Mutating a minibinder against a serine hydrolase

The binder covers a surface of a Pseudonocardiales bacterium serine hydrolase where helices present leucine, isoleucine and alanine side chains, bordered by charged and polar residues. The binder, a 65-residue minibinder, meets this patch with its first helix, the loop that follows, and its third helix.

Target sequence: MHAVLPNARDGFEVFDLQTGTVLTSRHADRQFAAMSVVKLLIALDALARNNWVTPDGDTLITPQDMVTVYRYLTDQVPGPDRDLLLGALADAPRIASDGFKQYFGIPDGLPHTTWAIKQGWGTSGSQAVMESTGLVGSDLRQLQPRGRSVSHVIHLTP

Starting binder sequence: SVYRKVAKILYKFLFGDDDDDDDETIEEIEDVLDNNPDLPESIQDFLRLYLKILKERKERRERRQ

Predicted complex (target, then binder):
């Protein structure tokens, strides 16, 4: 229910990596400014090739795009590179270097799960943007970089 | 180890502030690249991309003056 925020736009997609199915989605093809989530895209693209044109925070992405990015990370990125990225994402700081409390969305809603996340926040034009993207495991002992995970990509404008 | 340095640089790329000292980070990346030619190509390509980004950001700051 978003009646409390009548001017807000949102979108999300949750994808089950084990079954290969979308568990739930809302406006998964809606475009939002990537903000600092674009840095994950840059890192992944650099690991795959040499001639990338650098996108920026105003680059438009969708919740479905971010699910695709995390599926690529788990399924296609070679083990050493994947381990470096997953390690960094699992160690995302609670307080960002600019002082922003970045544990919203996935960390806030799923505080007792294993996650690897890249958050985004900022202002695009006149709109505030908050984005929570990542991989979520249902059991810490069974979480595998290439194994079973529930991806939860939340792309919201408050 | 060199992989610890790479991990720190990657972490700074993903989660660092835009106001970080770009000169220090540029020097760290150049040192890793110069001293570790046996790093996997994918890691070297990431480091070169980040280096390009930082140098371009530094040039833009200097032009504003």
């Amino acid at each position: 229910m978003h009646a409390v925020l009548p001017n807000a736009r949102d979108g999300f997609e949750v994808f089950d990596l084990q079954t290969g199915t979308v568990l739930t989605s809302r406006h998964a093809d809606r475009q939002f400014a990537a903000m600092s989530v674009v840095k994950l895209l840059i890192a992944l693209d650099a690991l795959a090739r040499n001639n990338w044109v650098t996108p920026d925070g105003d680059t438009l992405i969708t919740p479905q795009d971010m699910v695709t990015v995390y599926r690529y990370l788990t399924d296609q990125v070679p083990g050493p590179d994947r381990d470096l990225l997953l390690g960094a994402l699992a160690d995302a700081p609670r307080i960002a270097s600019d002082g922003f409390k970045q544990y919203f969305g996935i960390p806030d809603g799923l505080p007792h799960t294993t996650w690897a996340i890249k958050q985004g926040w900022g202002t695009s034009g006149s709109q505030a943007v908050m984005e929570s993207t990542g991989l979520v495991g249902s059991d810490l002992r069974q979480l595998q970089p290439r194994g079973r995970s529930v991806s939860h990509v939340i792309h919201l404008t408050p | 180890s060199v992989y610890r340095k790479v991990a720190k640089i990657l972490y700074k790329f993903l989660f660092g502030d835009d106001d970080d000292d770009d000169d220090e980070t540029i020097e760290e990346i150049e040192d890793v690249l110069d001293n570790n030619p046996d790093l996997p190509e994918s890691i070297q390509d990431f480091l070169r991309l980040y280096l390009k980004i930082l140098k371009e950001r530094k040039e833009r700051r200097e032009r504003r003056q």

All structures and binding changes here are computed predictions, not laboratory measurements. Each mutant is made from the running best, initially the starting binder, and its mutations carry forward only if it takes that place.

1. L14→I/F15→M is predicted to bind worse. In the starting binder, L14 lies against target K39, and F15 nestles among target A88, L89, A92, P93 and K118. The mutant cannot be placed reliably, so its contacts are unknown. Losing the ring at position 15 or adding a branch near the backbone at 14 may unsettle the end of helix 1.

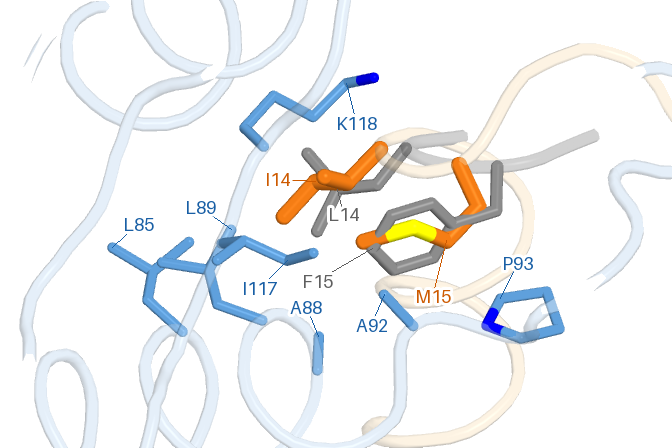
L14→I/F15→M near target A88, L89, P93 and K118, with old side chains gray, new ones orange and target residues blue. These views use one predicted model apiece and draw its polar contacts as dashes; the text goes by what most predictions agree on, which may be fewer bonds.

2. For F13→M/F15→I, the predicted effect is negative. Binder F13, also in helix 1, rests on target K39, I42 and A43. With both phenylalanines replaced, no dependable pose emerges, which suggests that at least one ring helps seat the helix.

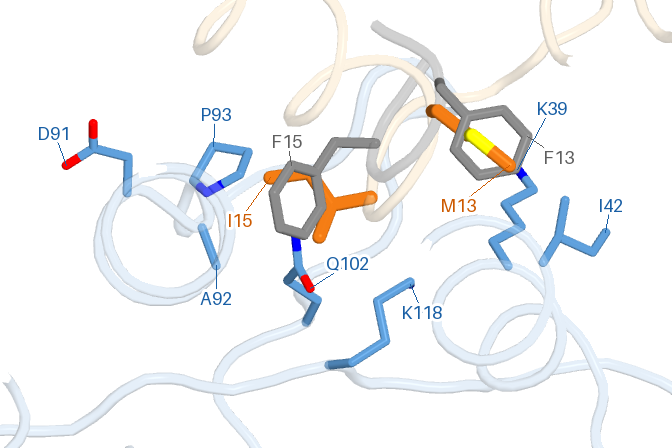
F13→M/F15→I with target K39, I42, A92 and P93.

3. Y11→K/F15→H is predicted to bind better and becomes the running best. Binder Y11 touches target A88 and hydrogen-bonds to the backbone of target D91, whereas K11 forms a salt bridge with that aspartate. H15 stays against target A92 and P93 and adds a hydrogen bond to the A88 backbone. Binder L14 also gains contacts with target L89 and K118, and binder E41 with target R49. Polar side chains seem to suit this rim, though neither mutation can be credited alone.

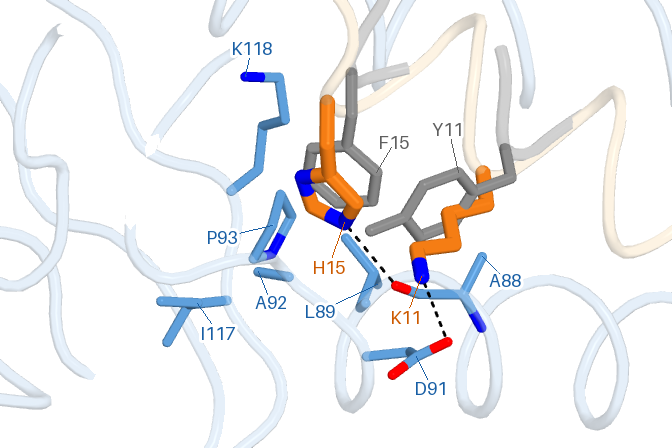
Y11→K/F15→H with target A88, D91, A92 and P93.

4. S42→D/F46→I is computed to be strongly unfavorable. In helix 3, binder S42 touches target L47 and hydrogen-bonds to target D81, while binder F46 covers target A46. The mutant's placement is uncertain, but an aspartate would plausibly repel D81, and isoleucine offers less surface than a ring.

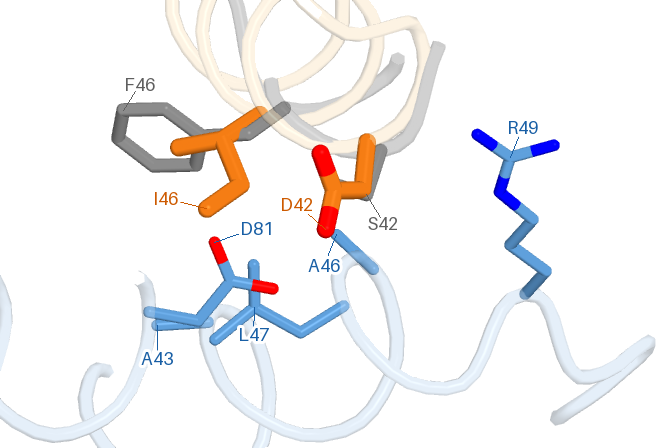
S42→D/F46→I with target A46, L47 and D81.

5. G16→H/D45→N is far more likely to bind, by the model, and becomes the running best. In the loop, H16 keeps glycine's backbone hydrogen bond to target K39 and adds packing against target S97. In helix 3, N45 trades a salt bridge with target R49 for contact with target N50. Target K39 also gains a hydrogen bond from the binder's F13 backbone and a salt bridge with binder D17, and binder Y3 reaches target L84. The benefit may come from this wider settling, to which either mutation could contribute.

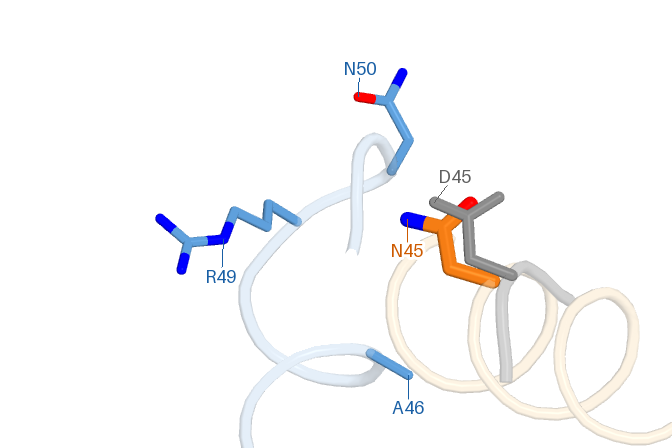
D45→N with target A46, R49 and N50.

6. Y3→M/H16→K is predicted to be harmless but no improvement, so the running best stands. In helix 1, M3 only grazes target L84, where Y3 packs. K16 keeps the backbone bond to target K39 but leaves target S97. New contacts from binder V6 to L84 and binder D18 to S97 may make up the difference.

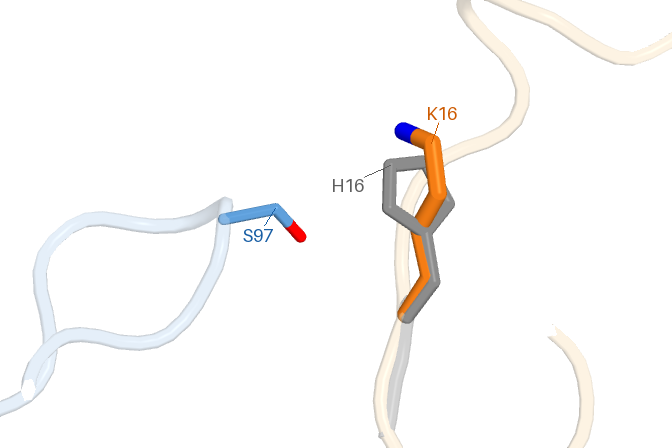
H16→K beside target S97.

7. D17→A/F46→V is predicted to be harmful. Alanine removes the loop's like-charge approach to target D98, but also its salt bridge from position 17 to target K39, which binder D18 takes over. V46 touches target A46 and L47, where F46 spans A43 and A46, and binder H16 slips off target S97. The rearranged loop or the smaller side chain at 46 could be responsible.

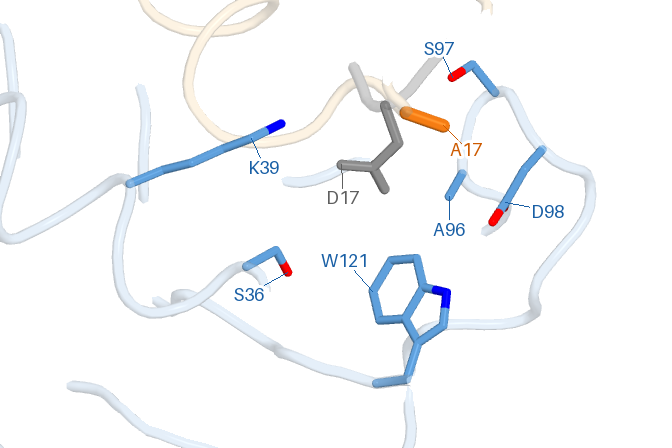
D17→A with target K39, S97 and D98.

8. The predicted effect of N45→Q/I53→F is strongly negative. The longer Q45 leaves target N50 for target A46 and R49, hydrogen-bonding to the A46 backbone. Farther along helix 3, I53 just brushes target T54, and F53 finds no lasting partner. These contacts do not explain so large a loss.

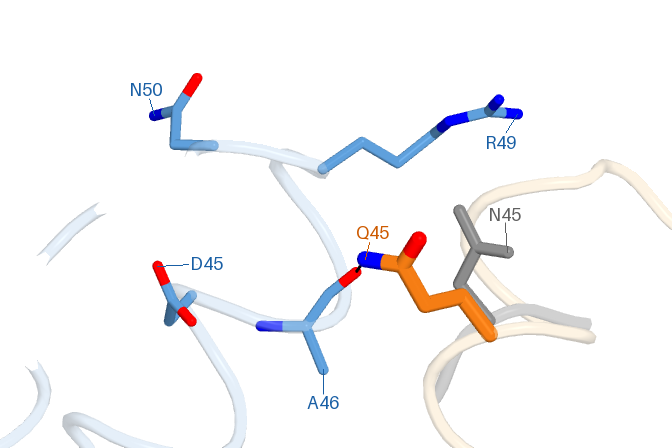
N45→Q with target A46, R49 and N50.

9. V6→I/S42→I is predicted to bind much worse. Binder V6, in helix 1, hardly reaches target L84, whereas binder S42 hydrogen-bonds to target D81. No reliable complex emerges, perhaps because isoleucine at 42 puts nonpolar bulk beside a carboxylate in place of a hydroxyl.

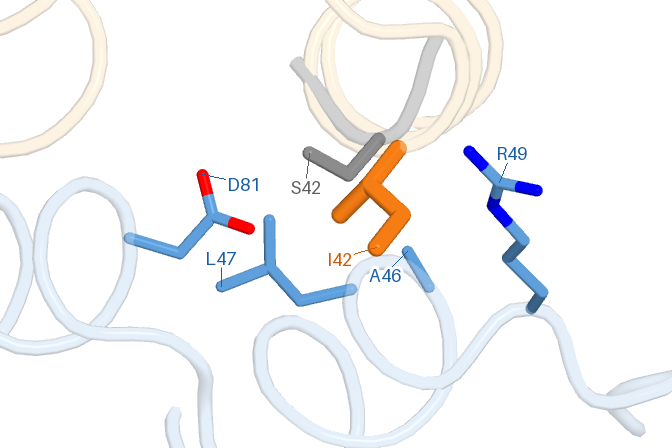
S42→I with target L47, R49 and D81.

10. L14→V/I53→L is computed to be neutral and is not carried forward. V14 retains the packing and backbone hydrogen bond with target K118 but no longer reaches target L89. L53 settles against target T54, while binder Y3 loses target L84. Small gains and losses may cancel.

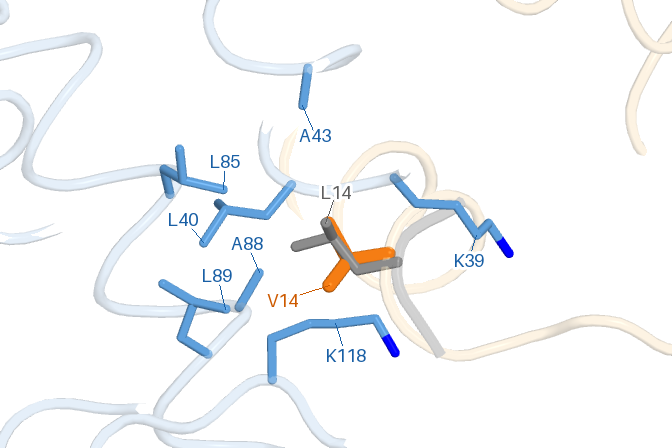
L14→V with target K39, L89 and K118.

11. L14→Y/I53→V is much less likely to bind, by the model. Binder L14 fits against target L89 and K118, and the mutant has no trustworthy pose to compare. Since binder I53 makes so little contact, crowding by the bulky tyrosine seems the likelier cause.

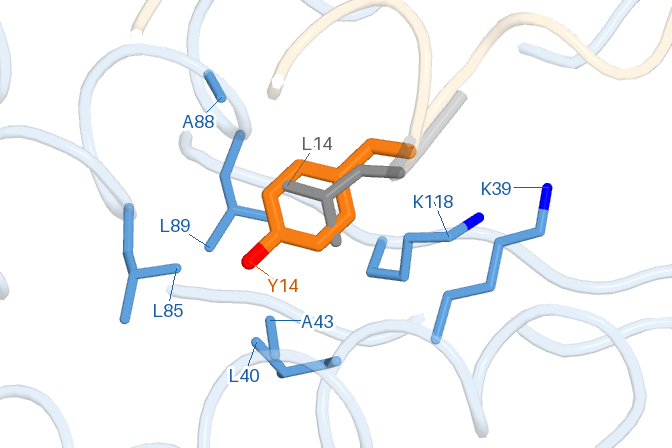
L14→Y with target L40, L85, L89 and K118.

12. F13→I/H16→T is predicted to be very harmful. In the running best, both positions hold target K39 through their backbones, and the F13 ring also covers target I42 and A43. The mutant cannot be positioned with confidence. Both new side chains branch close to the backbone and might distort this junction of helix and loop.

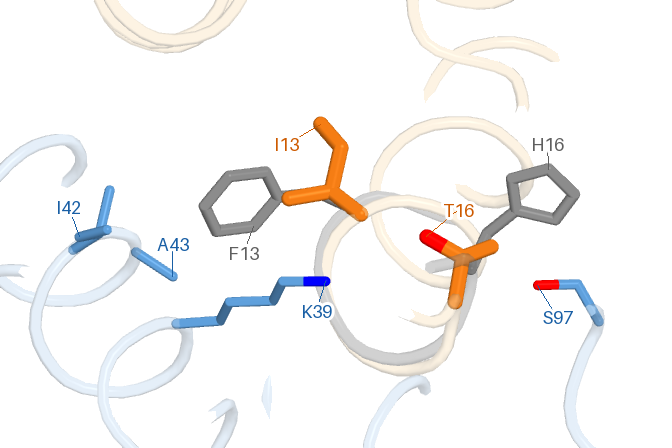
F13→I/H16→T with target K39, I42, A43 and S97.

13. Y3→L/F13→V is computed to be highly unfavorable. It removes the rings lying on target L84 and on target K39, I42 and A43, and leaves the binding mode unresolved. Position 3 tolerates methionine in mutant 6, so suspicion falls on valine being too small to replace F13.

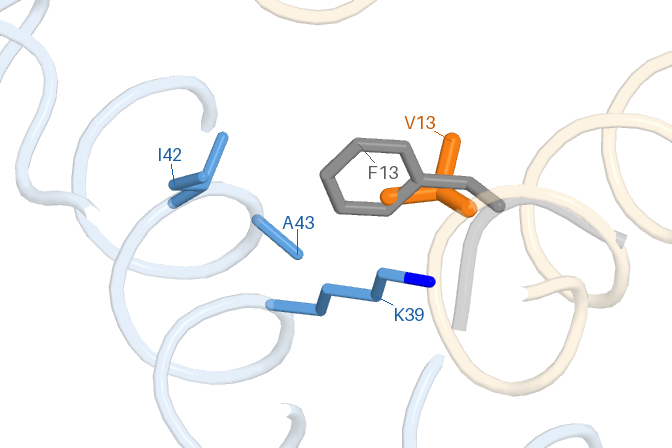
F13→V with target K39, I42 and A43.

14. With V6→L/D17→E, the design is predicted to bind far worse. L6 packs more fully against target L84, but binder I43 loses its contact there. E17 keeps the backbone bond to target S97, yet lies against target D98 and W121 and gives up the salt bridge with K39. Conserving a charge need not conserve its pairing, although either mutation may cause the loss.

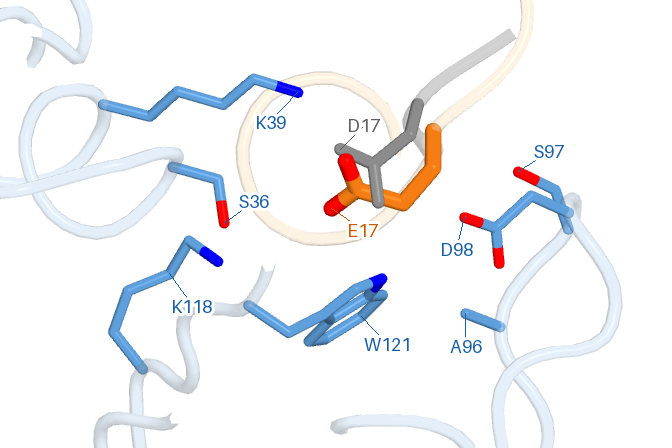
D17→E with target K39, S97, D98 and W121.

15. For F13→K/N45→H, the predicted effect is sharply negative. Binder F13 lies on target K39 and binder N45 on target N50, but where their replacements sit is unclear. Lysine would plausibly sacrifice nonpolar packing while bringing a like charge toward K39.

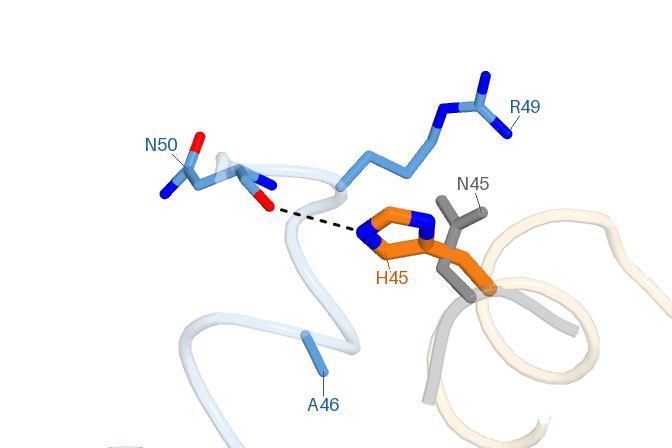
N45→H with target A46, R49 and N50.

16. N45→Q/R48→H is less likely to bind, by the model. Q45 again moves from target N50 to target A46 and R49, and binder F46 loses target A43. Neither residue at position 48 of helix 3 keeps in touch with the target. Together with mutant 8, this suggests that glutamine fits less well than asparagine despite its added hydrogen bond.

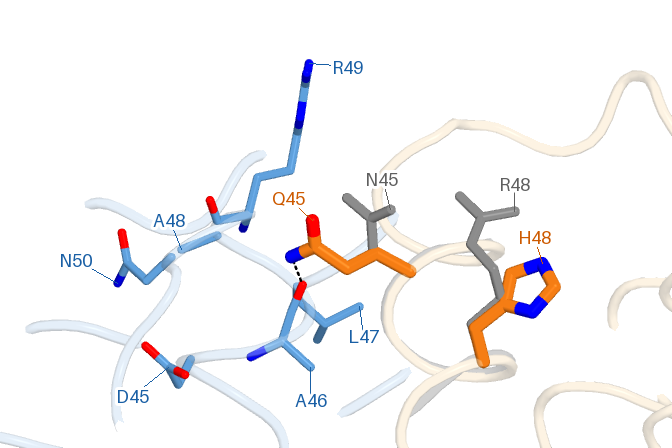
N45→Q/R48→H with target A46, R49 and N50.

17. F13→Y/L49→D is predicted to be severely harmful. Tyrosine adds a hydroxyl to the ring facing target I42 and A43, and aspartate puts a charge where binder L49, in helix 3, covers target A46 and T54. The model settles on no clear arrangement, and burying either polar group could be costly.

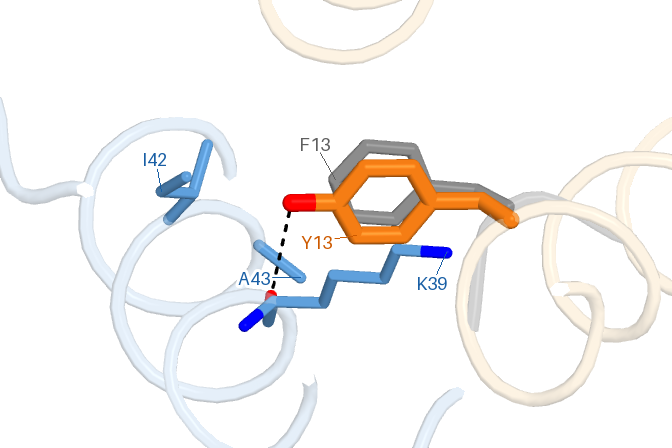
F13→Y with target K39, I42 and A43.

The best design overall is mutant 5, which carries Y11→K/F15→H/G16→H/D45→N. It is predicted to bind far better than the starting binder, with a confidently modelled interface.

Final binder sequence: SVYRKVAKILKKFLHHDDDDDDDETIEEIEDVLDNNPDLPESIQNFLRLYLKILKERKERRERRQ

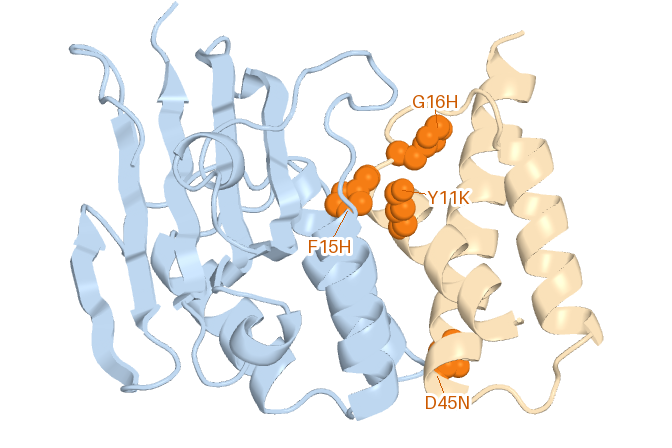
The whole final complex, with the target pale blue, the binder pale orange and side chains that differ from the start as orange spheres.

The predictions favor a binder with a nonpolar center: L10, F13 and L14 in helix 1 and I43, F46 and L49 in helix 3, covering the target's leucines and alanines. Phenylalanine appears preferred at 13 and 46, since every replacement fares worse, though always alongside a second mutation. Position 14 suits leucine and can tolerate valine.

Around that center, they favor polar side chains of the right reach: K11 for target D91, H15 for the backbone of target A88, D17 for target K39, a small hydroxyl at 42 for target D81, and N45 beside target N50. Histidine suits position 16, whose backbone holds target K39, while positions 3, 16 and 53 each allow some variation.

The changes to avoid, as far as paired mutations can show, are loss of either central phenylalanine, a bulky ring at 14, an acidic or bulky residue at 42, a negative charge at 49, and longer side chains at 17 or 45.